The binder covers a surface of the Corynebacterium META domain-containing protein made largely of loops. A stretch rich in proline, threonine and methionine forms the core of the site, joined by two tryptophans, a short helical segment and a charged edge.

Target sequence: MSDTSPDSPTDSPTDFTGTWVDPDGKGYLSFDGDGGITGSDACNGITTTYSVDGTTATVEPFPTTMMACGDGWSQWLLGVSTVELGDGALTVLGRDGEELGTLVPGSEPGDKPE

The starting design is an antibody Fv: VH: EVQLQESGPSLVKPSQTLSLTCSVTGDSITNNFWSWIRKFPGNKLEYMGYILNESLIYYHPSLKSRISITRDTSKNQYYLQLNSVTTEDTATYYCASLSSLVWGAGTTVTVSS VL: DIVLTQSPATLSVTPGDSVSLSCRASQSIDDFLHWYQQKSHESPRLLIKYATQLASGIPSRFSGSGSGTDFTLSINSVETEDFGMYFCQQMGYMLVTFGGGTKLEIK

Computed backbone of the complex, before any changes:
């Protein structure tokens, strides 16, 4: 619906808005600030939604292809279930709470206009 | 062209560990989601799990407490371990590629005293 | 878990008949559904990938249709080599499941 601006008057909600990249690969997640996520594990597209609770965002399960890339280092992103914001990075967790990897602020591969 | 070949014992005693190897040719082990699948007597297929790499492994929930899937990139092989087998684990076991949708020939394992 | 329900369980036909086999998913899997044929003592043979795409080397009498939750494998003019088991497989949501199978047998 409407954009969830960072100016929350009564809470200090965690703001996941922006692009978070795998420093060791080409995978990324972009949070639109309105409950939407787009991204890629390097060769499979990600389109889904999220909801925020504290410093955690829960990612809705999403259909996707299961293509293996030549650099499989970012494909752990396909398993994302939750992300936890801390120290300026996202810790990406799987369905069983296992840590899959870390994303840091950045730009999606290729130059990004919006 | 991807080719897969299963190898391992054809007979395993109850309570032991079933260990199978899949040898892959025509592709690097790092370039695919590698699966184990089994077919029971009575023609029912069960998906057991897959491995992409050590950070992305899936196990069927009914097997999660006793299954392990691993790989060895230097040998271009991946492996199945199934612990504490019973006669209900008697099946034909297949390795398969999810990305290429290619199956090995299968290996029949009987669990019997 | 995504459940795939195949129907009918057994389909008895005469060579030359045209048939349709059904696979229904418990939730949408888009087009991430594959069809396999398996004859006795053989590994499964891919027929249709991604719901509608004919696999390499598969005769054109086989076709697939559907998306979402309802999928159909059609065999136009069944031949004697077509008798055997048919399975659907899905791989959406990072999950892989199989249907229970349809046995195509000679009447």
């Amino acid at each position: 619906m409407s954009d969830t601006s960072p100016d929350s008057p009564t809470d200090s909600p965690t703001d996941f808005t922006g692009t978070w990249v795998d420093p060791d690969g080409k995978g990324y997640l972009s949070f639109d600030g309105d409950g939407g996520i787009t991204g890629s594990d390097a060769c499979n597209g990600i389109t889904t939604t999220y909801s925020v609770d504290g410093t955690t965002a829960t990612v809705e399960p999403f259909p996707t292809t299961m293509m293996a890339c030549g650099d499989g280092w970012s494909q752990w992103l396909l398993g994302v279930s939750t992300v936890e914001l801390g120290d300026g990075a996202l810790t990406v967790l799987g369905r069983d709470g296992e840590e899959l990897g870390t994303l840091v602020p950045g730009s999606e591969p290729g130059d990004k206009p919006e | 062209e991807v080719q897969l070949q299963e190898s391992g014992p054809s007979l395993v005693k109850p309570s032991q560990t079933l260990s199978l190897t899949c040898s892959v040719t025509g592709d690097s082990i790092t370039n695919n989601f590698w699966s184990w699948i089994r077919k029971f007597p009575g023609n029912k297929l069960e998906y057991m799990g897959y491995i992409l790499n050590e950070s992305l492994i899936y196990y069927h929930p009914s097997l999660k407490s006793r299954i392990s899937i691993t790989r060895d990139t230097s040998k271009n092989q991946y492996y199945l371990q199934l612990n504490s087998v019973t006669t209900e684990d008697t099946a034909t076991y297949y390795c398969a590629s999810l990305s290429s949708l290619v199956w090995g020939a299968g290996t029949t394992v009987t669990v019997s005293s | 878990d995504i459940v795939l329900t195949q129907s009918p369980a057994t389909l008895s036909v005469t060579p030359g008949d045209s048939v349709s086999l059904s696979c229904r998913a418990s939730q949408s899997i888009d087009d991430f559904l594959h069809w396999y044929q398996q004859k006795s003592h053989e590994s499964p043979r891919l027929l249709i990938k991604y719901a509608t795409q004919l696999a390499s080397g598969i005769p054109s009498r086989f076709s697939g249709s559907g998306s979402g939750t309802d999928f159909t494998l059609s065999i136009n003019s069944v031949e004697t080599e077509d008798f055997g088991m048919y399975f659907c497989q899905q791989m959406g949501y990072m999950l892989v499941t199989f249907g229970g199978g349809t046995k195509l047998e000679i009447k």

Binder residues carry H: or L: for the heavy or light chain, and target residues have no prefix. Numbering runs sequentially along each chain, following no antibody scheme. All structures and effects on binding are computed rather than measured, reflecting how a structure prediction model judges the interface.

At the start, H:Phe33, H:Tyr50, H:Leu98, L:Met91 and L:Met94 surround Met66, while H:Ser99 hydrogen bonds to its backbone. CDR-L1 lies along Pro63 to Thr65, CDR-H2 meets Gln75 and Trp76, and H:Lys64 forms a salt bridge with Asp96. Each candidate is compared with the working design, the best one so far.

## Candidate 1

H:N31R/H:L56F comes out far behind the start in the prediction. H:Asn31 originally grazes Ala68 and Gly70, and H:Leu56 rests against Trp76. Both replacements are bulkier and may crowd the target, but no reliable complex emerges to show this.

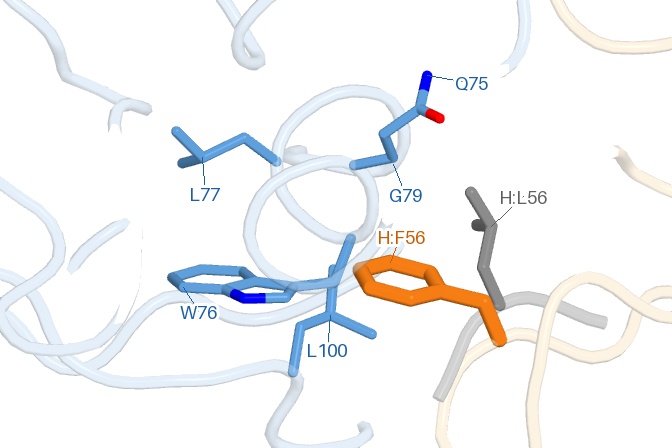
H:L56F is overlaid on the earlier pose near Gln75, Trp76 and Leu100, with the old side chain gray, the new one orange and target residues blue. Throughout, dashed lines are the polar contacts of just the one model drawn; a bond that most other predictions lack is treated as absent in the text.

## Candidate 2

With H:T30Y/H:Y50M/H:S99V, predicted affinity decreases sharply, and the binder cannot be placed with confidence. Valine lacks the hydroxyl that H:Ser99 offers the Met66 backbone, and methionine replaces an aromatic ring lying against the same residue. Either loss plausibly matters more than the faint contact of H:Thr30 with Cys69.

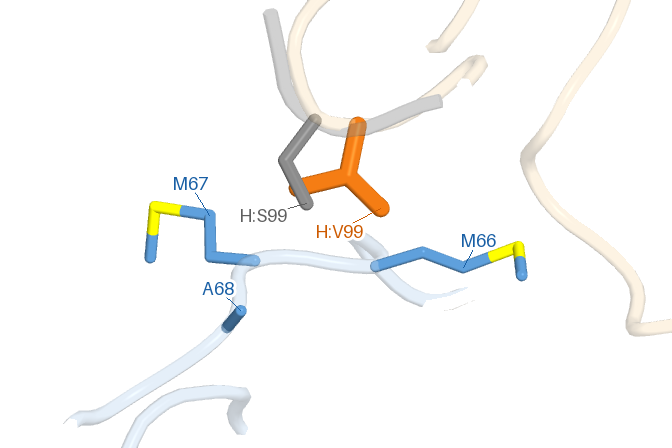
H:S99V is shown beside Met66, Met67 and Ala68.

## Candidate 3

H:S55I/H:Y58H/L:M91V is far superior by the score and becomes the working design. Where serine only brushes Trp76 and Leu100, H:Ile55 packs against both, a sensible match of hydrophobic side chains. Neither residue at H:58 holds a steady contact, and L:Val91 touches Met66 more lightly than methionine does.

Elsewhere, H:Thr30 gains a backbone hydrogen bond with Gly70, and H:Phe33 and H:Ser99 reach Met67. The isoleucine is a plausible contributor, though its effect is not isolated.

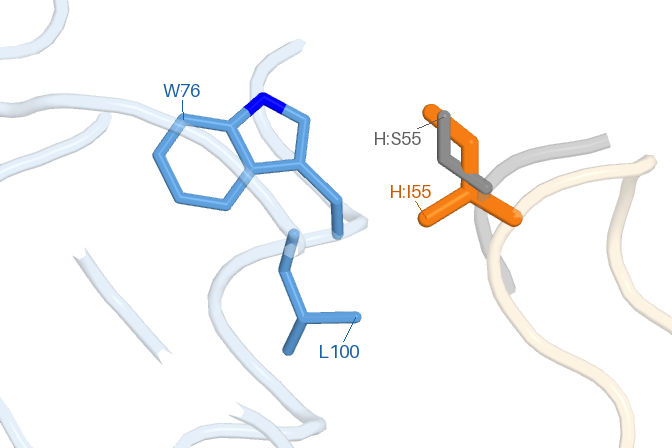
H:S55I is shown with Trp76 and Leu100.

## Candidate 4

H:N31S/H:I55Y/L:Y93H falls far behind in the prediction. H:Tyr55 fails to keep the packing on Trp76 and Leu100, and both H:30 and H:31 lose their hydrogen bonds to Gly70. L:His93 finds new bonds to the backbones of Phe62 and Val80, apparently too little to compensate.

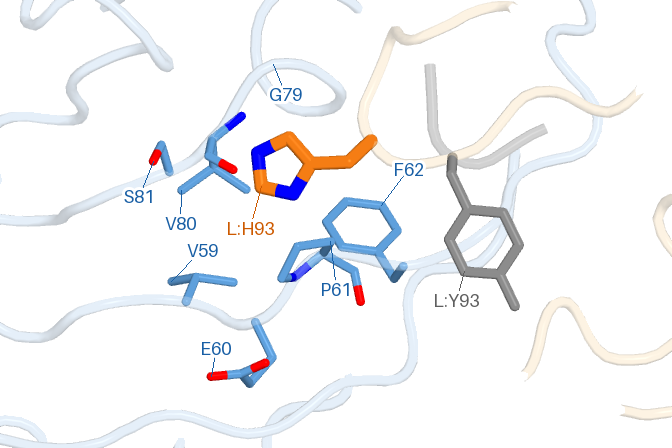
L:Y93H appears among Pro61, Phe62, Val80 and Ser81.

## Candidate 5

Predicted affinity decreases steeply for H:N31H/H:I55Y/L:Y93L. L:Leu93 lies along Pro61 to Pro63 and makes a backbone bond with Phe62, but H:Tyr55 again disengages, the Gly70 bonds vanish and L:Met94 leaves Thr64. The recurring tyrosine suggests that a large ring is a poor substitute for isoleucine here, although H:Asn31 is also replaced both times.

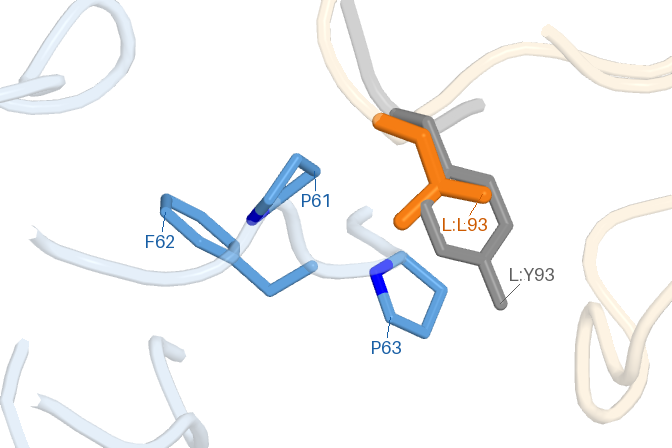
L:Y93L is shown along Pro61, Phe62 and Pro63.

## Candidate 6

L:F32L/L:Y93I/L:M94Y comes out ahead in the prediction and is carried forward. L:Leu32 preserves the contacts with Pro63 to Thr65, so these need no aromatic ring. Within CDR-L3, L:Ile93 leaves Phe62 and Pro63 to take over the packing on Met66 and Leu78 from L:Met94. L:Tyr94 now lies against Gly79 and Arg95 and hydrogen bonds to their backbones. The gain may come from adding polar anchors while keeping the hydrophobic center covered.

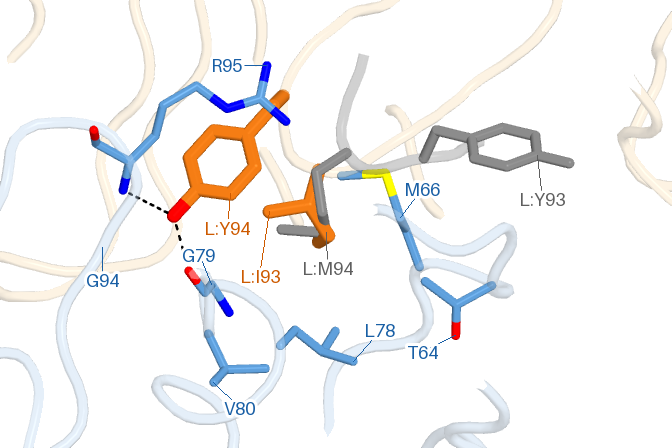
L:M94Y/L:Y93I is shown with Met66, Leu78, Gly79 and Arg95.

## Candidate 7

H:Y50N/H:L98I/L:Y94S is far inferior by the score and yields no trustworthy pose. Two side chains around Met66 change, one becoming small and polar and the other branching closer to the backbone. Serine at L:94 is also probably too short to span Gly79 and Arg95 as tyrosine does.

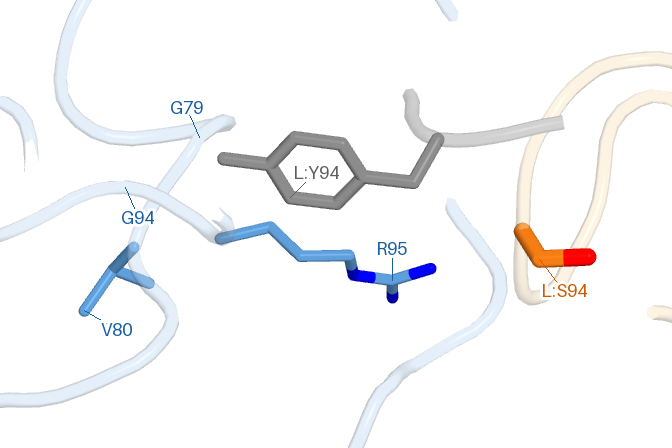
L:Y94S is laid onto the earlier pose near Gly79 and Arg95.

## Candidate 8

For H:T30Y/L:I93M, predicted affinity decreases. L:Met93 keeps Leu78 but trades Met66 for Gly79, while H:Tyr30 drops the contact that threonine makes with Asp71. H:Ile55 also slips off Leu100. Added light-chain packing along Pro61 to Pro63 does not seem to repay these losses.

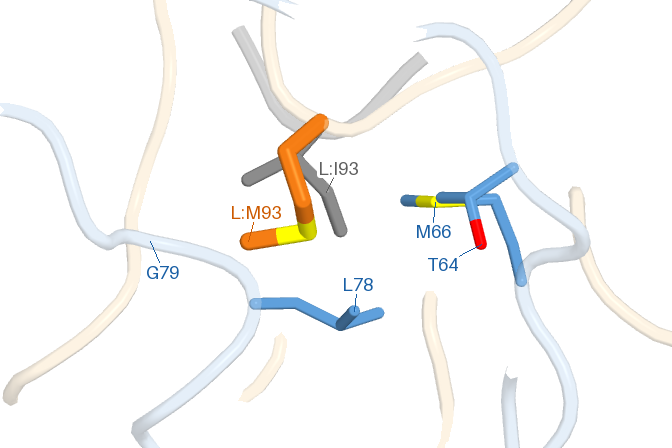
L:I93M appears beside Met66, Leu78 and Gly79.

## Candidate 9

H:I55G/L:I29V lands far behind in the prediction. Glycine has no side chain to cover Trp76 and Leu100, and the binder shifts on the target, with L:Val29 settling against Pro63. Removal of the hydrophobic support at H:55 is the likelier cause.

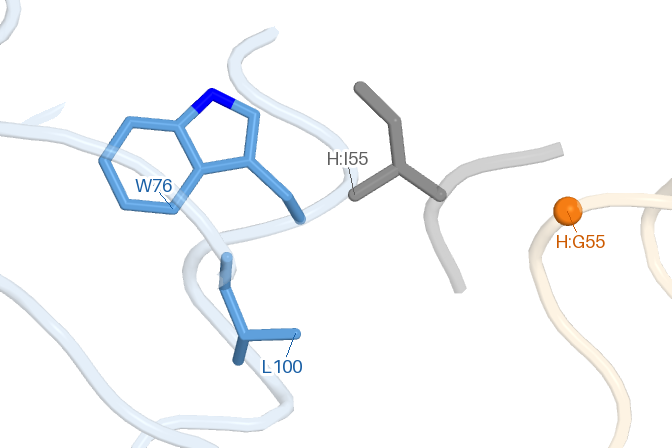
H:I55G is shown with Trp76 and Leu100.

## Candidate 10

Predicted affinity decreases greatly with H:S99L/L:Y50L, and the binding geometry becomes uncertain. In the working design, H:Ser99 bonds to the Met66 backbone and touches Met67, while L:Tyr50 leans on Thr65. Leucine's side chain cannot supply that hydrogen bond and may be too large for the serine's place.

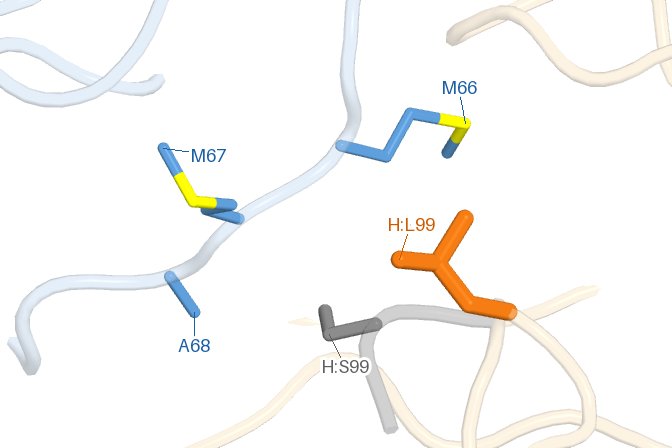
H:S99L is superimposed on the earlier pose beside Met66, Met67 and Ala68.

## Candidate 11

H:N32G/L:I29V is superior by the score and becomes the working design. Neither new residue does much directly: H:Gly32 skims Ala68, as asparagine does, and also Trp73, while L:Val29 loses a faint contact with Pro63. Nearby, however, H:Phe33 and H:Leu52 both gain packing on Trp73, with H:Phe33 releasing Met67. Removing the asparagine side chain may give these hydrophobic neighbors room to close on the indole.

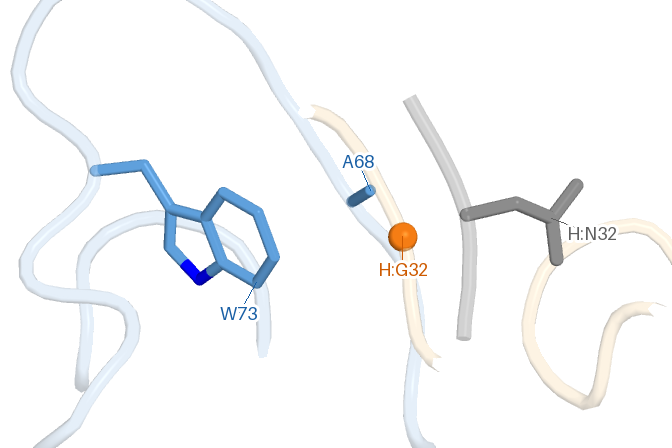
H:N32G is shown near Ala68 and Trp73.

## Candidate 12

The prediction puts H:F33V/H:Y50S/H:S99G far behind, with no dependable placement of the binder. The mutations remove the ring bridging Met66 and Trp73, a second ring on Met66, and the hydroxyl that bonds to its backbone. Much of the pocket around this methionine is presumably gone.

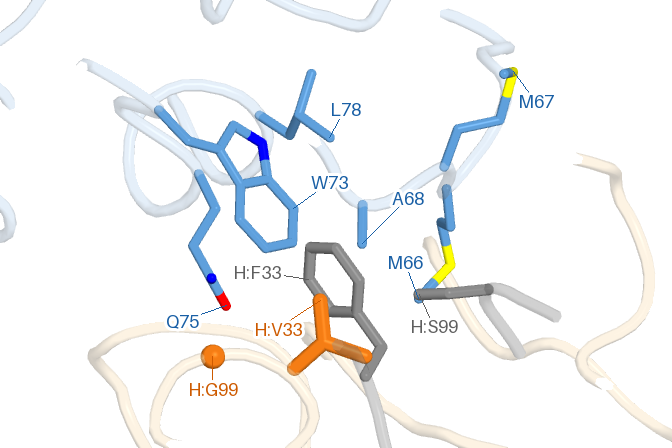
H:F33V/H:S99G appears with Met66, Met67 and Trp73.

## Candidate 13

H:G32T/H:N53H/L:L32G proves far inferior by the score, and its pose is unresolved. Glycine at L:32 deletes the side chain covering Pro63 to Thr65. The heavy-chain mutations add bulk where there are only glancing contacts with Ala68, Trp73 and Gln75. Lost packing and crowding are both possible causes.

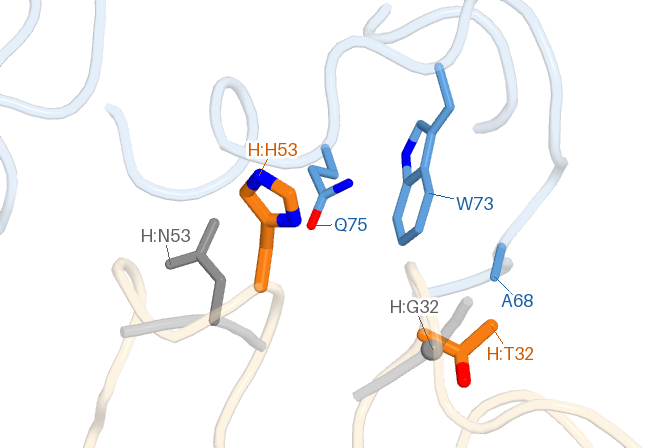
H:N53H/H:G32T is overlaid on the earlier pose near Ala68, Trp73 and Gln75.

## Candidate 14

With H:N31Q/L:Y94I, predicted affinity decreases. H:Gln31 stays peripheral, like the asparagine it replaces. L:Ile94 packs against Pro61 and Arg95 and bonds to Arg95 through its own backbone, but lets go of Gly79. Since H:His58 even adds a bond to Arg95, the decline suggests that tyrosine's reach to Gly79 is valuable.

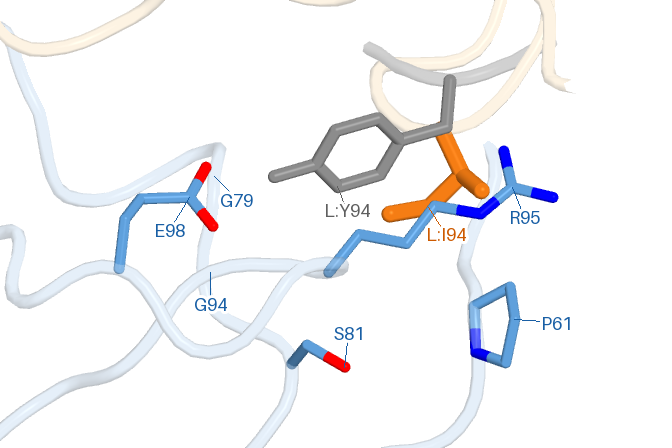
L:Y94I is shown with Pro61, Gly79 and Arg95.

## Candidate 15

H:G32T/L:G92I comes out far behind in the prediction. L:Ile92 gains packing on Phe62 and Pro63, where glycine only grazes Met66, yet L:Tyr94 loses its bond to Arg95. Both H:32 and H:Phe33 part from Trp73. One or both glycines may serve mainly to let their neighbors sit well.

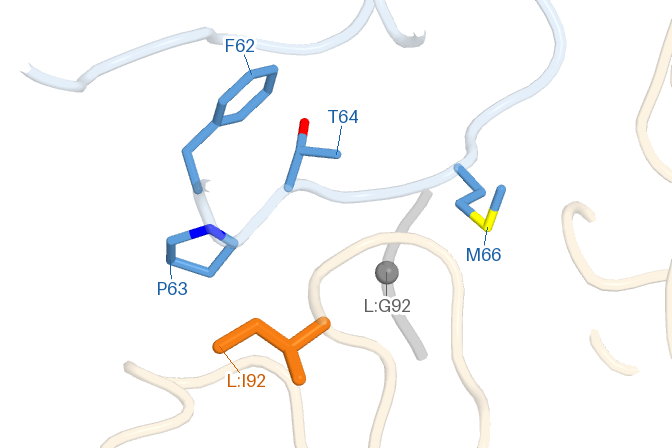
L:G92I appears beside Phe62, Pro63 and Met66.

## Candidate 16

H:T30D/H:I55A/L:I93V is inferior by the score. H:Ala55 only brushes Leu100, and L:Val93 holds Leu78 without reaching Met66, so both look too short. H:Asp30 remains marginal, and H:Phe33 loses Trp73. New CDR-L3 contacts with Pro61, Phe62 and Thr64 apparently cannot make up the difference.

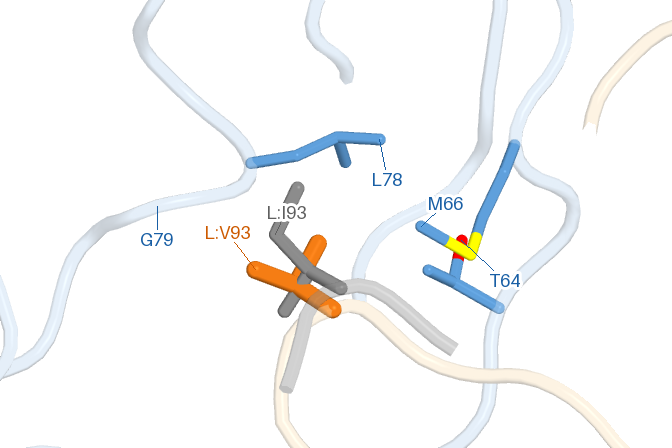
L:I93V is shown with Met66 and Leu78.

## Candidate 17

Predicted affinity decreases with L:L32Q/L:G92E/L:Y94T. L:Gln32 keeps leucine's contacts, and L:Glu92 engages Pro61 and Phe62, but L:Thr94 retains only packing on Arg95, without tyrosine's hydrogen bonds. The binder shifts, and both H:Phe33 and H:Leu52 leave Trp73. Gains near Phe62 again seem to come at the expense of more useful contacts.

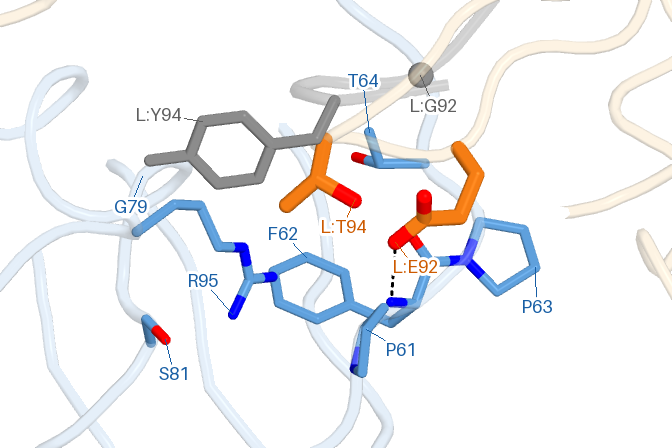
L:Y94T/L:G92E appears among Pro61, Phe62, Gly79 and Arg95.

## Candidate 18

H:T30V/H:L98F/L:Y94L ends up far behind in the prediction, without a credible pose. Phenylalanine may overfill the space H:Leu98 occupies beside Met66, and leucine at L:94 lacks tyrosine's hydroxyl. H:Thr30 only skims Trp73 and Gln75, making its replacement a less obvious cause.

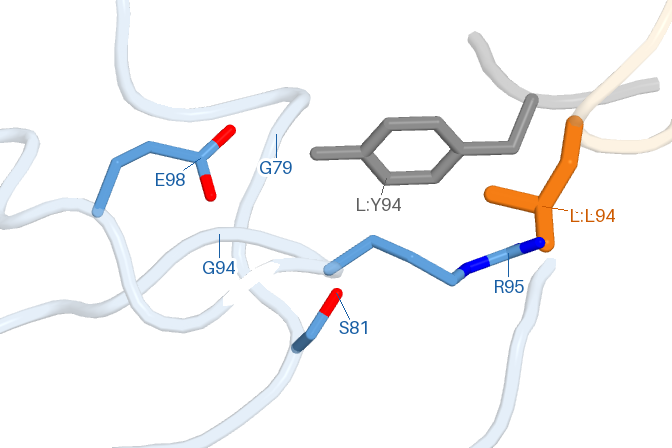
L:Y94L is laid onto the earlier pose near Gly79 and Arg95.

## The resulting design

Candidate 11 is the best overall and is far superior to the start by the score. It carries H:N32G/H:S55I/H:Y58H and L:I29V/L:F32L/L:M91V/L:Y93I/L:M94Y, and its interface is predicted with confidence.

Final sequence: VH: EVQLQESGPSLVKPSQTLSLTCSVTGDSITNGFWSWIRKFPGNKLEYMGYILNEILIHYHPSLKSRISITRDTSKNQYYLQLNSVTTEDTATYYCASLSSLVWGAGTTVTVSS VL: DIVLTQSPATLSVTPGDSVSLSCRASQSVDDLLHWYQQKSHESPRLLIKYATQLASGIPSRFSGSGSGTDFTLSINSVETEDFGMYFCQQVGIYLVTFGGGTKLEIK

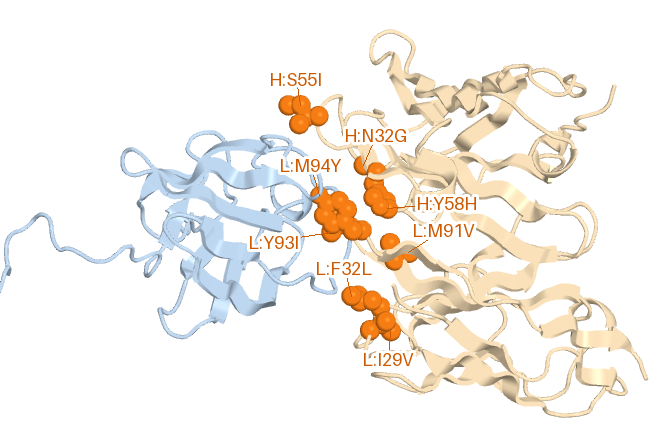
The whole final complex is shown with the target pale blue, the binder pale orange and side chains that differ from the start as orange spheres.

## What the target wants

The predictions favor a hydrophobic enclosure for Met66, built from aromatic H:Phe33 and H:Tyr50 and aliphatic H:Leu98, L:Val91 and L:Ile93, with a small hydrogen bond donor, H:Ser99, at its backbone. Around this center they favor isoleucine at H:55 against Leu100, tyrosine at L:94 across Gly79 and Arg95, and glycine at H:32 beside the residues that hold Trp73. Leucine at L:32 suffices to cover Pro63 to Thr65, and H:Lys64 pairs with Asp96.

Because the mutations come in groups, preferences at single positions remain inferences. With that caution, the predictions argue against disturbing H:Tyr50, H:Leu98 or H:Ser99, since every candidate that does so loses a reliable pose. They also disfavor very small residues or tyrosine at H:55, replacing L:Tyr94, and adding bulk at H:32 or L:92. Extra contact with Pro61 and Phe62 appears to be a poor trade whenever it loosens the hold on Met66, Trp73, Gly79 or Leu100.